A minibinder series against a Bacteroidota deaminase

The surface covered by the binder was one face of the N-terminal helix of a CMP/dCMP-type deaminase domain-containing protein from Bacteroidota, where a small hydrophobic patch lies among charged and polar side chains. The binder was a helical miniprotein of 87 residues.

Target sequence: MDYDRSMLLRAIKIAADGISNGTGPFGAIIAKEGKILSEAVNRVVINSDPTAHAEVIAIREASSILKSHDLRDCTLYCSCEPCPMCLGAIYWAGITKVVYSCDRYDAAAAGFSDMDIYDEILLEPENRNIKFVRLDNTGGEEVFRKWKSHDGKIPY

Starting binder: SRYLDALRELRRKLASAVEAAQRNEISAAEADDRVFEAFDAFLELLDEIYDNGELTDEEEREMESLAFKSSLRALSLIEEHARAQAQ

Structure prediction before any mutation:
């Protein structure tokens, strides 16, 4: 408990400090076994990268440090509840614990609403605001057949 | 009560770190470290008080929230001074 709150305070400071530098207002820390692996601030604008959320950057850096895509036994500390993109990244990373401060309603009040994404995930692709087109008879499934038969693959 | 005394002690340490930074007696980084150290010590003490039955769950959450807000304010003041010095 004590460590979690200390790391959360640090993540919040990262978020706040970033505002003055053209980044923020979101911060994230990944720790494992009481040691900080990565710290990150939102860099969407400064990096011209719509995926450069603090959580995604922290995941990439922690994975690079551990030389692994698998972040089991890591804790992610977020100044704010992860959006749906970051939540997906957290699950793919295998992170087992997330500690956060503000929630998505706090973020929405500050002009960072992801409520539409939550609504859209629940819809079948054809009913979304983004036009999704599935093409038949393309043979794309053969790529997965090739994967399944490849003896040298490393499953993930 | 012990938890109110602990909160007063935290706030005194936070004020001291901010003042030392504003007087350029310590670096902003050193002042931040003092804030984190004081906050960590407060949480450890608050857990002890809670485990001894001297706090309700609600009181513990309230004390944690007050400590968080005080610590964030101290960190903000340290940063504000450091930025003014860099101008």
């Amino acid at each position: 408990m004590d460590y979690d709150r200390s790391m959360l305070l640090r993540a919040i400071k990262i978020a706040a400090d970033g505002i003055s530098n053209g980044t923020g207002p979101f911060g994230a820390i990944i720790a494992k076994e009481g040691k900080i692996l990565s710290e990150a601030v939102n860099r969407v604008v400064i990096n011209s990268d719509p995926t450069a959320h603090a959580e995604v950057i922290a995941i990439r850096e922690a994975s690079s440090i551990l030389k692994s895509h698998d972040l089991r036994d890591c804790t992610l500390y977020c100044s704010c509840e992860p959006c749906p993109m970051c939540l997906g990244a957290i699950y793919w990373a295998g992170i087992t614990k997330v500690v956060y401060s503000c929630d998505r309603y706090d973020a929405a009040a500050a002009g960072f609403s992801d409520m539409d994404i939550y609504d859209e995930i629940l819809l079948e692709p054809e009913n979304r605001n983004i036009k999704f087109v599935r093409l038949d008879n393309t043979g794309g499934e053969e790529v997965f057949r090739k994967w399944k038969s490849h003896d040298g693959k490393i499953p993930y | 009560s012990r938890y109110l005394d602990a909160l007063r002690e935290l706030r005194r340490k936070l004020a001291s770190a901010v003042e030392a930074a504003q007087r350029n007696e310590i670096s902003a980084a050193e002042a931040d470290d003092r804030v984190f150290e004081a906050f960590d010590a407060f949480l450890e003490l608050l857990d002890e008080i809670y485990d001894n039955g001297e706090l309700t769950d609600e009181e513990e959450r309230e004390m944690e929230s007050l400590a968080f807000k005080s610590s964030l304010r101290a960190l903000s003041l340290i940063e504000e001074h450091a930025r003014a010095q860099a101008q």

The binder laid its second and third helices against this face. Target L9 and I12 formed the middle of the site, with D2, R5 and S6 toward one end and K13, D17 and S20 toward the other. All structures here were computer models, and all effects on binding were predicted from them, not measured. Each round made one or more swaps in the reference, meaning the best design up to that point, and was judged against it.

Round 1. F68L changed a third-helix phenylalanine that rested on target L9 and I12. On this prediction, the swap would make binding far weaker. The variant had no reliable bound position, so its contacts could not be read. Leucine is hydrophobic too, which suggests that the size and flat shape of the ring mattered.

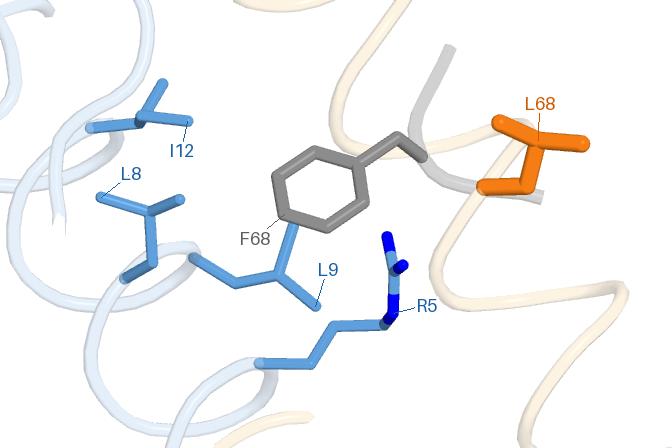
Binder swap F68L, with the old side chain in gray, the new one in orange and target R5, L8, L9 and I12 in blue. Each close-up shows one of several predicted models, with close polar atoms joined by dashes; the text goes by what most predictions agree on, which may be fewer bonds.

Round 2. F68Q+L72F+R83L altered the third helix, where F68 and L72 both lay against target L9 and I12, and R83 grazed target S20. Carrying these swaps, the binder was severely impaired in predicted binding relative to the reference. It could not be placed with confidence. A polar glutamine over the hydrophobic patch was a plausible cause, though the other swaps may have contributed.

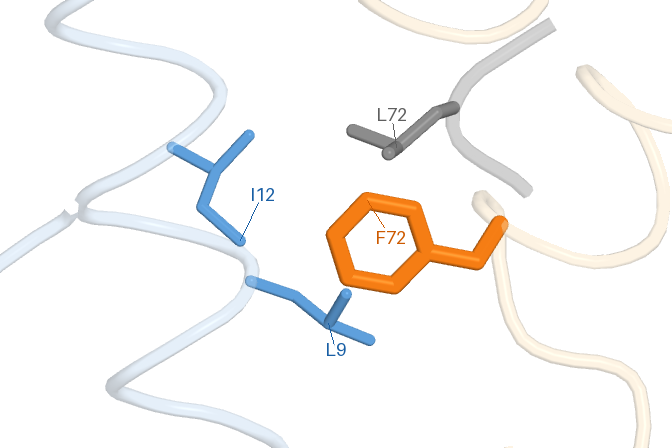
Binder swap L72F with target L9 and I12.

Round 3. E44H+E64Q+F68W replaced E44, which had no steady contact, E64, which packed and formed a salt bridge with target R5, and the ring over target L9 and I12. The variant's computed affinity was far lower than that of the reference. No dependable complex emerged. Glutamine cannot keep a salt bridge and tryptophan may have been too bulky, but their effects were not separated.

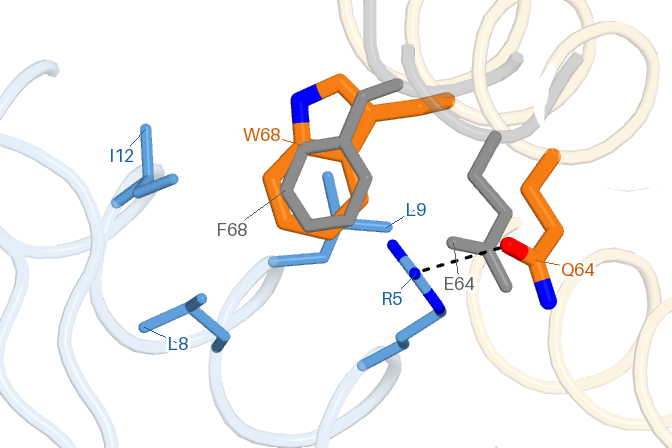
Binder swaps F68W+E64Q with target R5, L8, L9 and I12.

Round 4. E60F replaced a third-helix glutamate that made no lasting contact with the target. Benchmarked against the reference, the variant ranked far higher for predicted binding, and it became the new reference. F60 itself only brushed target R5, but that arginine gained a salt bridge to binder D47 and packing from binder F68. The direct contact seemed too slight to explain the gain. Exchanging a carboxylate for a ring may instead have helped the arginine settle among its other partners.

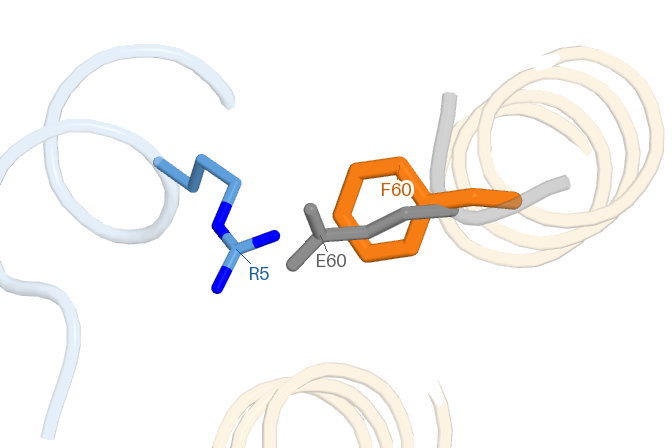
Binder swap E60F with target R5.

Round 5. F36V+E44N+E64K involved F36, which reached from the second helix across target L9, R10 and K13, along with E44, now grazing target M1, and E64, the partner of target R5. These swaps were predicted to make binding much weaker. The model gave no trustworthy arrangement of the two chains. Valine probably covered too little of the target helix, and lysine would have put a positive charge beside the arginine; either could have been responsible.

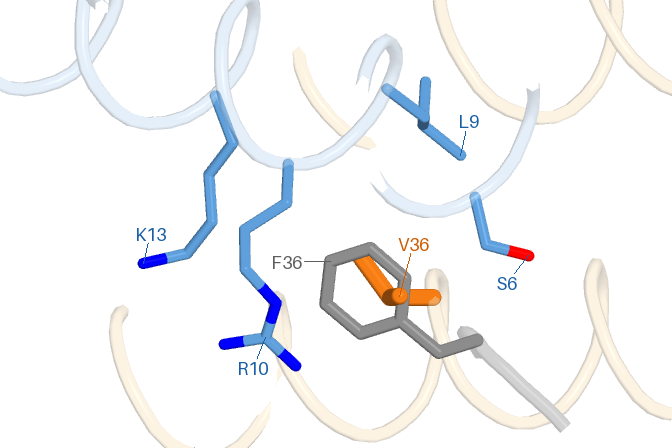
Binder swap F36V with target S6, L9, R10 and K13.

Round 6. F36D+F39D+D40L reworked the second helix. F36 had covered target L9, R10 and K13, F39 had lain on target R5 and L9, and D40 had touched target M1 while hydrogen-bonding to target S6. With these swaps, the binder was greatly impaired in modelled binding compared with the reference. Its placement was uncertain. Burying carboxylates against a leucine was probably costly, and the new leucine side chain could not supply the hydrogen bond.

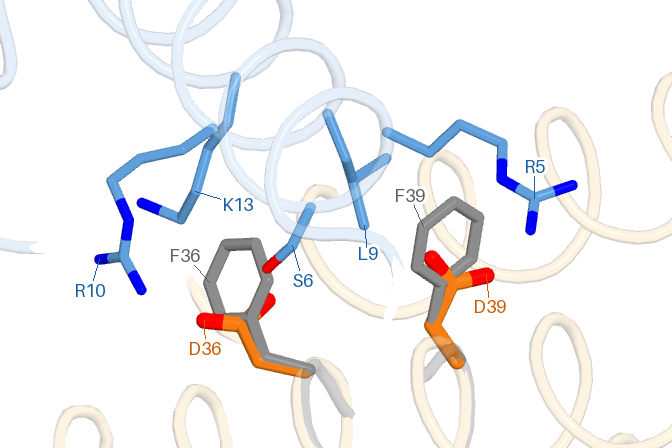
Binder swaps F36D+F39D, with the variant laid onto the earlier design's pose beside target R5, S6, L9, R10 and K13.

Round 7. F36D+E44V+R83Y exchanged the ring spanning target L9, R10 and K13, the glutamate skimming target M1 and the arginine resting on target S20. Expected affinity was far below that of the reference. There was no convincing bound structure to inspect. Loss of F36 was the common thread with rounds 5 and 6, making it the leading suspect, although it was never swapped alone.

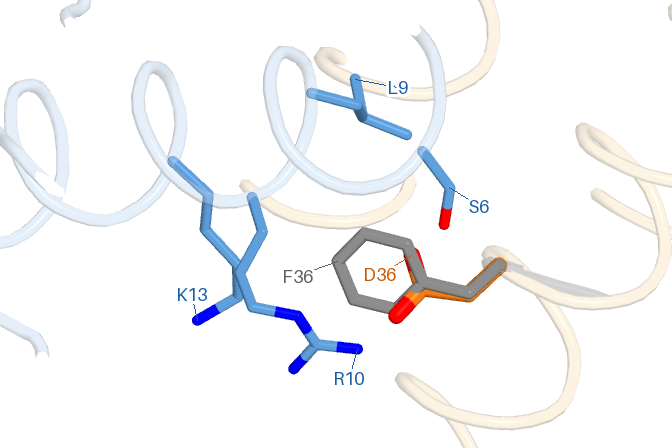
Binder swap F36D, with the variant superposed on the earlier design's pose beside target S6, L9, R10 and K13.

Round 8. E44P+L75F+S76I changed E44, at the fringe near target M1, L75, which packed against target L9 and K13, and S76, which had no steady contact. Set against the reference, the variant ranked higher for predicted binding, and all three swaps were carried forward alongside E60F. P44 packed against target D2, F75 kept the leucine's partners, and I76 still made no steady contact. Binder E79 gained a hydrogen bond to target S20 and no longer sat close to the like charge of target D17, while binder L72 lost touch with target L9. A small adjustment of the third helix may have helped, but no single swap could be credited.

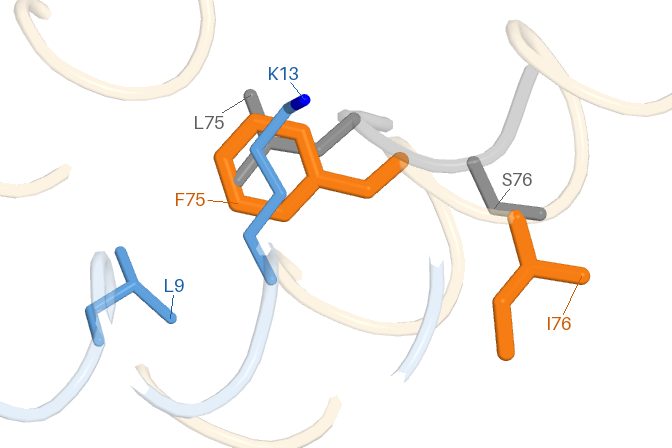
Binder swaps L75F+S76I with target L9 and K13.

Round 9. E79S shortened the third-helix glutamate that hydrogen-bonded to target S20. On this prediction, binding would be about the same, and the reference was kept. Serine made only glancing contact with that residue. The hydrogen bond was apparently worth little, as is common at an interface rim where water competes for polar groups.

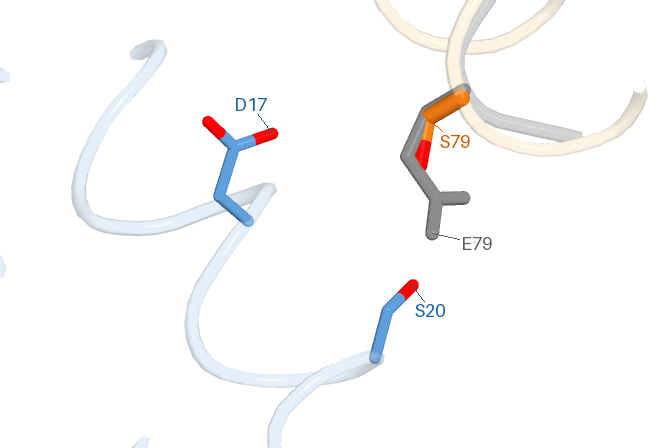
Binder swap E79S with target D17 and S20.

Round 10. D47E+F60D+F75W replaced D47, salt-bridged to target R5 and close to target D2, F60, lightly touching target R5, and F75, lying on target L9 and K13. Carrying these swaps, the binder was heavily impaired in computed binding relative to the reference. E47 lost the salt bridge but stayed near the negative charge of target D2, and D60 had no steady contact. W75 kept the same partners, binder L43 gained packing on target D2, and binder E79 again approached target D17. Disruption around target R5 was a likely cause, much like round 4 in reverse, though the larger tryptophan could not be cleared.

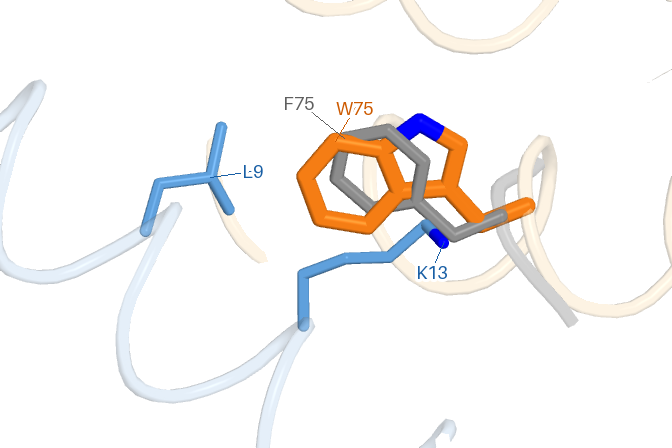
Binder swap F75W with target L9 and K13.

Round 11. F60W enlarged the ring that just reached target R5. Predicted affinity was similar to that of the reference, which stayed in place. Tryptophan touched the arginine just as lightly, suggesting that this position had room for a larger ring but little extra surface to offer it.

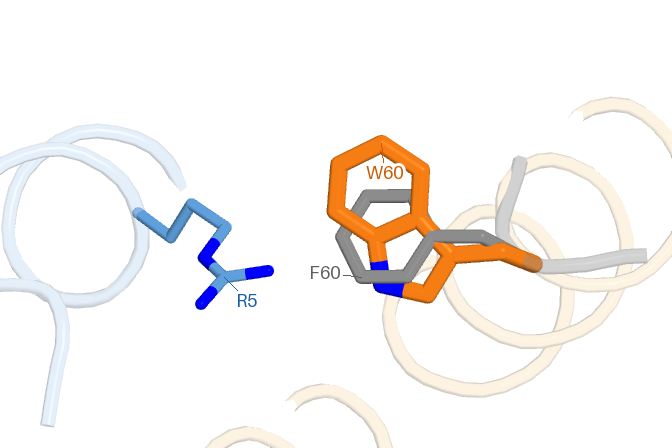
Binder swap F60W with target R5.

Round 12. F39Y+F68Y+R83V added hydroxyls to F39, on target R5 and L9, and to F68, which by now spanned target R5, L8, L9 and I12. It also removed the arginine grazing target S20. Benchmarked against the reference, the variant ranked far lower for modelled binding. Both tyrosines kept their packing only on target L9, although Y68 hydrogen-bonded to the backbone of target R5. V83 had no steady contact, and binder E64 lost its packing against target R5. The hydroxyls probably displaced the rings from a close fit, at a cost the new hydrogen bond did not repay.

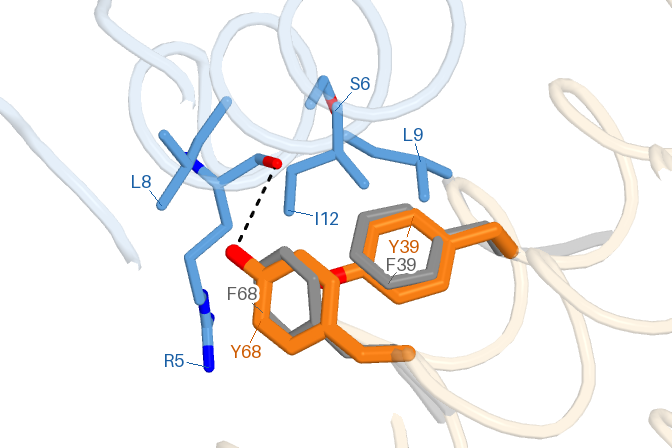
Binder swaps F68Y+F39Y with target R5, S6, L8, L9 and I12.

Round 13. P44E restored the starting glutamate in place of the proline lying against target D2. The swap was predicted to make little difference to binding, so the reference retained its proline. Glutamate made no persistent contact. The proline therefore seemed unnecessary for the gain in round 8.

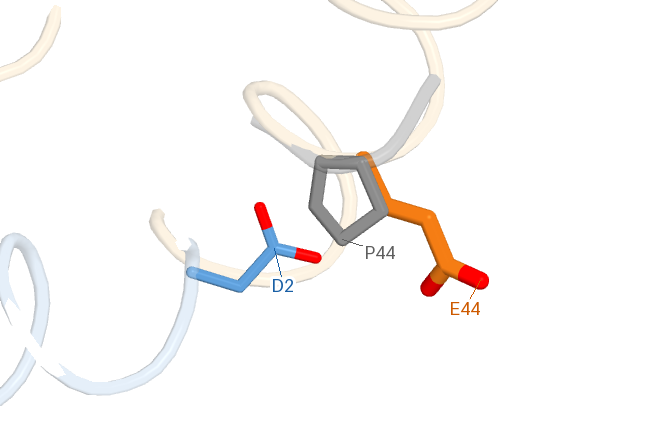
Binder swap P44E with target D2.

Round 14. R8E+F75L+E79S changed a first-helix arginine with no steady target contact, the ring on target L9 and K13, and the glutamate bonded to target S20. With these swaps, the binder was essentially unchanged in predicted binding, and the reference stood. L75 kept the ring's partners and S79 hydrogen-bonded to target D17. Binder F39 picked up target S6, while binder F68 lost target I12. Leucine thus seemed adequate at position 75, at least alongside S79, and the contacts left the source of the round 8 gain unresolved.

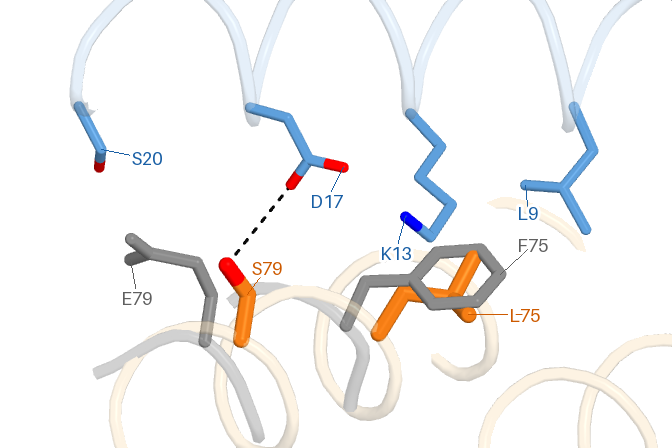
Binder swaps F75L+E79S with target L9, K13, D17 and S20.

Round 15. F60Y added a hydroxyl to the ring that brushed target R5. Computed affinity was about level with that of the reference, and the swap was not adopted. Tyrosine formed a hydrogen bond to the arginine. Since phenylalanine, tryptophan and tyrosine fared alike, what counted was probably an aromatic ring or simply the absence of an acid.

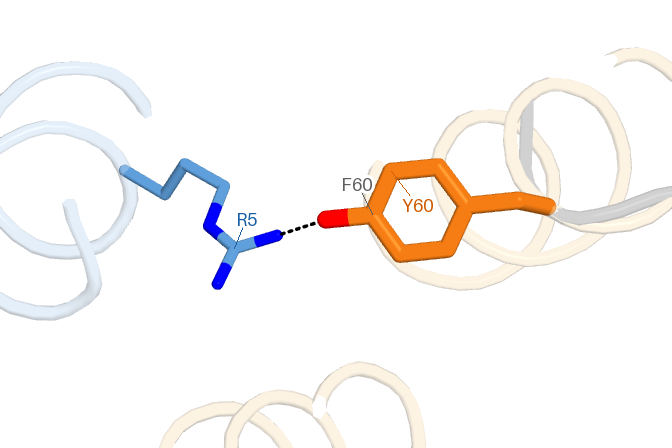
Binder swap F60Y with target R5.

Round 16. F39L replaced the second-helix ring packed against target R5 and L9. Compared with the reference, the variant ranked far lower for predicted binding. Leucine held on to target L9 but no longer packed against target R5, and binder F68 lost target L8 and I12 as well. F39 therefore seemed both to cover the arginine and to help seat the neighbouring helix on the hydrophobic patch.

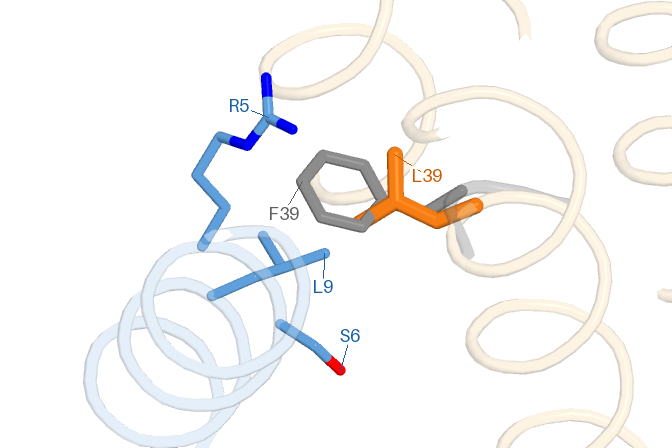
Binder swap F39L with target R5, S6 and L9.

The best design of the series was the reference set in round 8, which differed from the start by E44P+E60F+L75F+S76I. It ranked far above the start for predicted binding, and its interface was modelled with confidence.

Final binder: SRYLDALRELRRKLASAVEAAQRNEISAAEADDRVFEAFDAFLPLLDEIYDNGELTDEEFREMESLAFKSSLRAFILIEEHARAQAQ

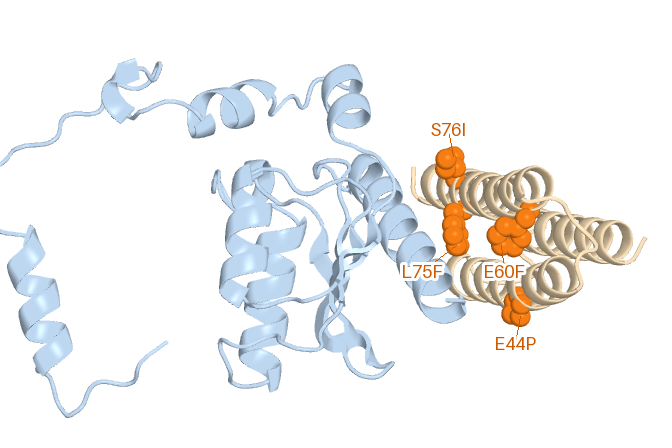
The whole final complex, with the target in pale blue, the binder in pale orange and the side chains that differ from the start as orange spheres.

Against this target, the predictions favored a cluster of binder phenylalanines at positions 36, 39 and 68, surrounding target L9 and extending to target I12 and the long side chains of target R5, R10 and K13. The evidence was firmest for F39 and F68, where a lone swap to leucine was very costly; the case for F36 rested on combined swaps. Around target R5, they favored binder D47 and E64 as salt-bridge partners, with an aromatic residue at position 60. The binder's D32 salt bridge to target K13 and D40 hydrogen bond to target S6 persisted, but neither was tested alone. There was more freedom at binder position 75, which accepted leucine or phenylalanine, and at rim positions 44 and 79. The predictions argued against an acid at position 60, against giving up the salt bridges to target R5, and against making the central phenylalanines smaller, bulkier or more polar, even in exchange for a hydrogen bond.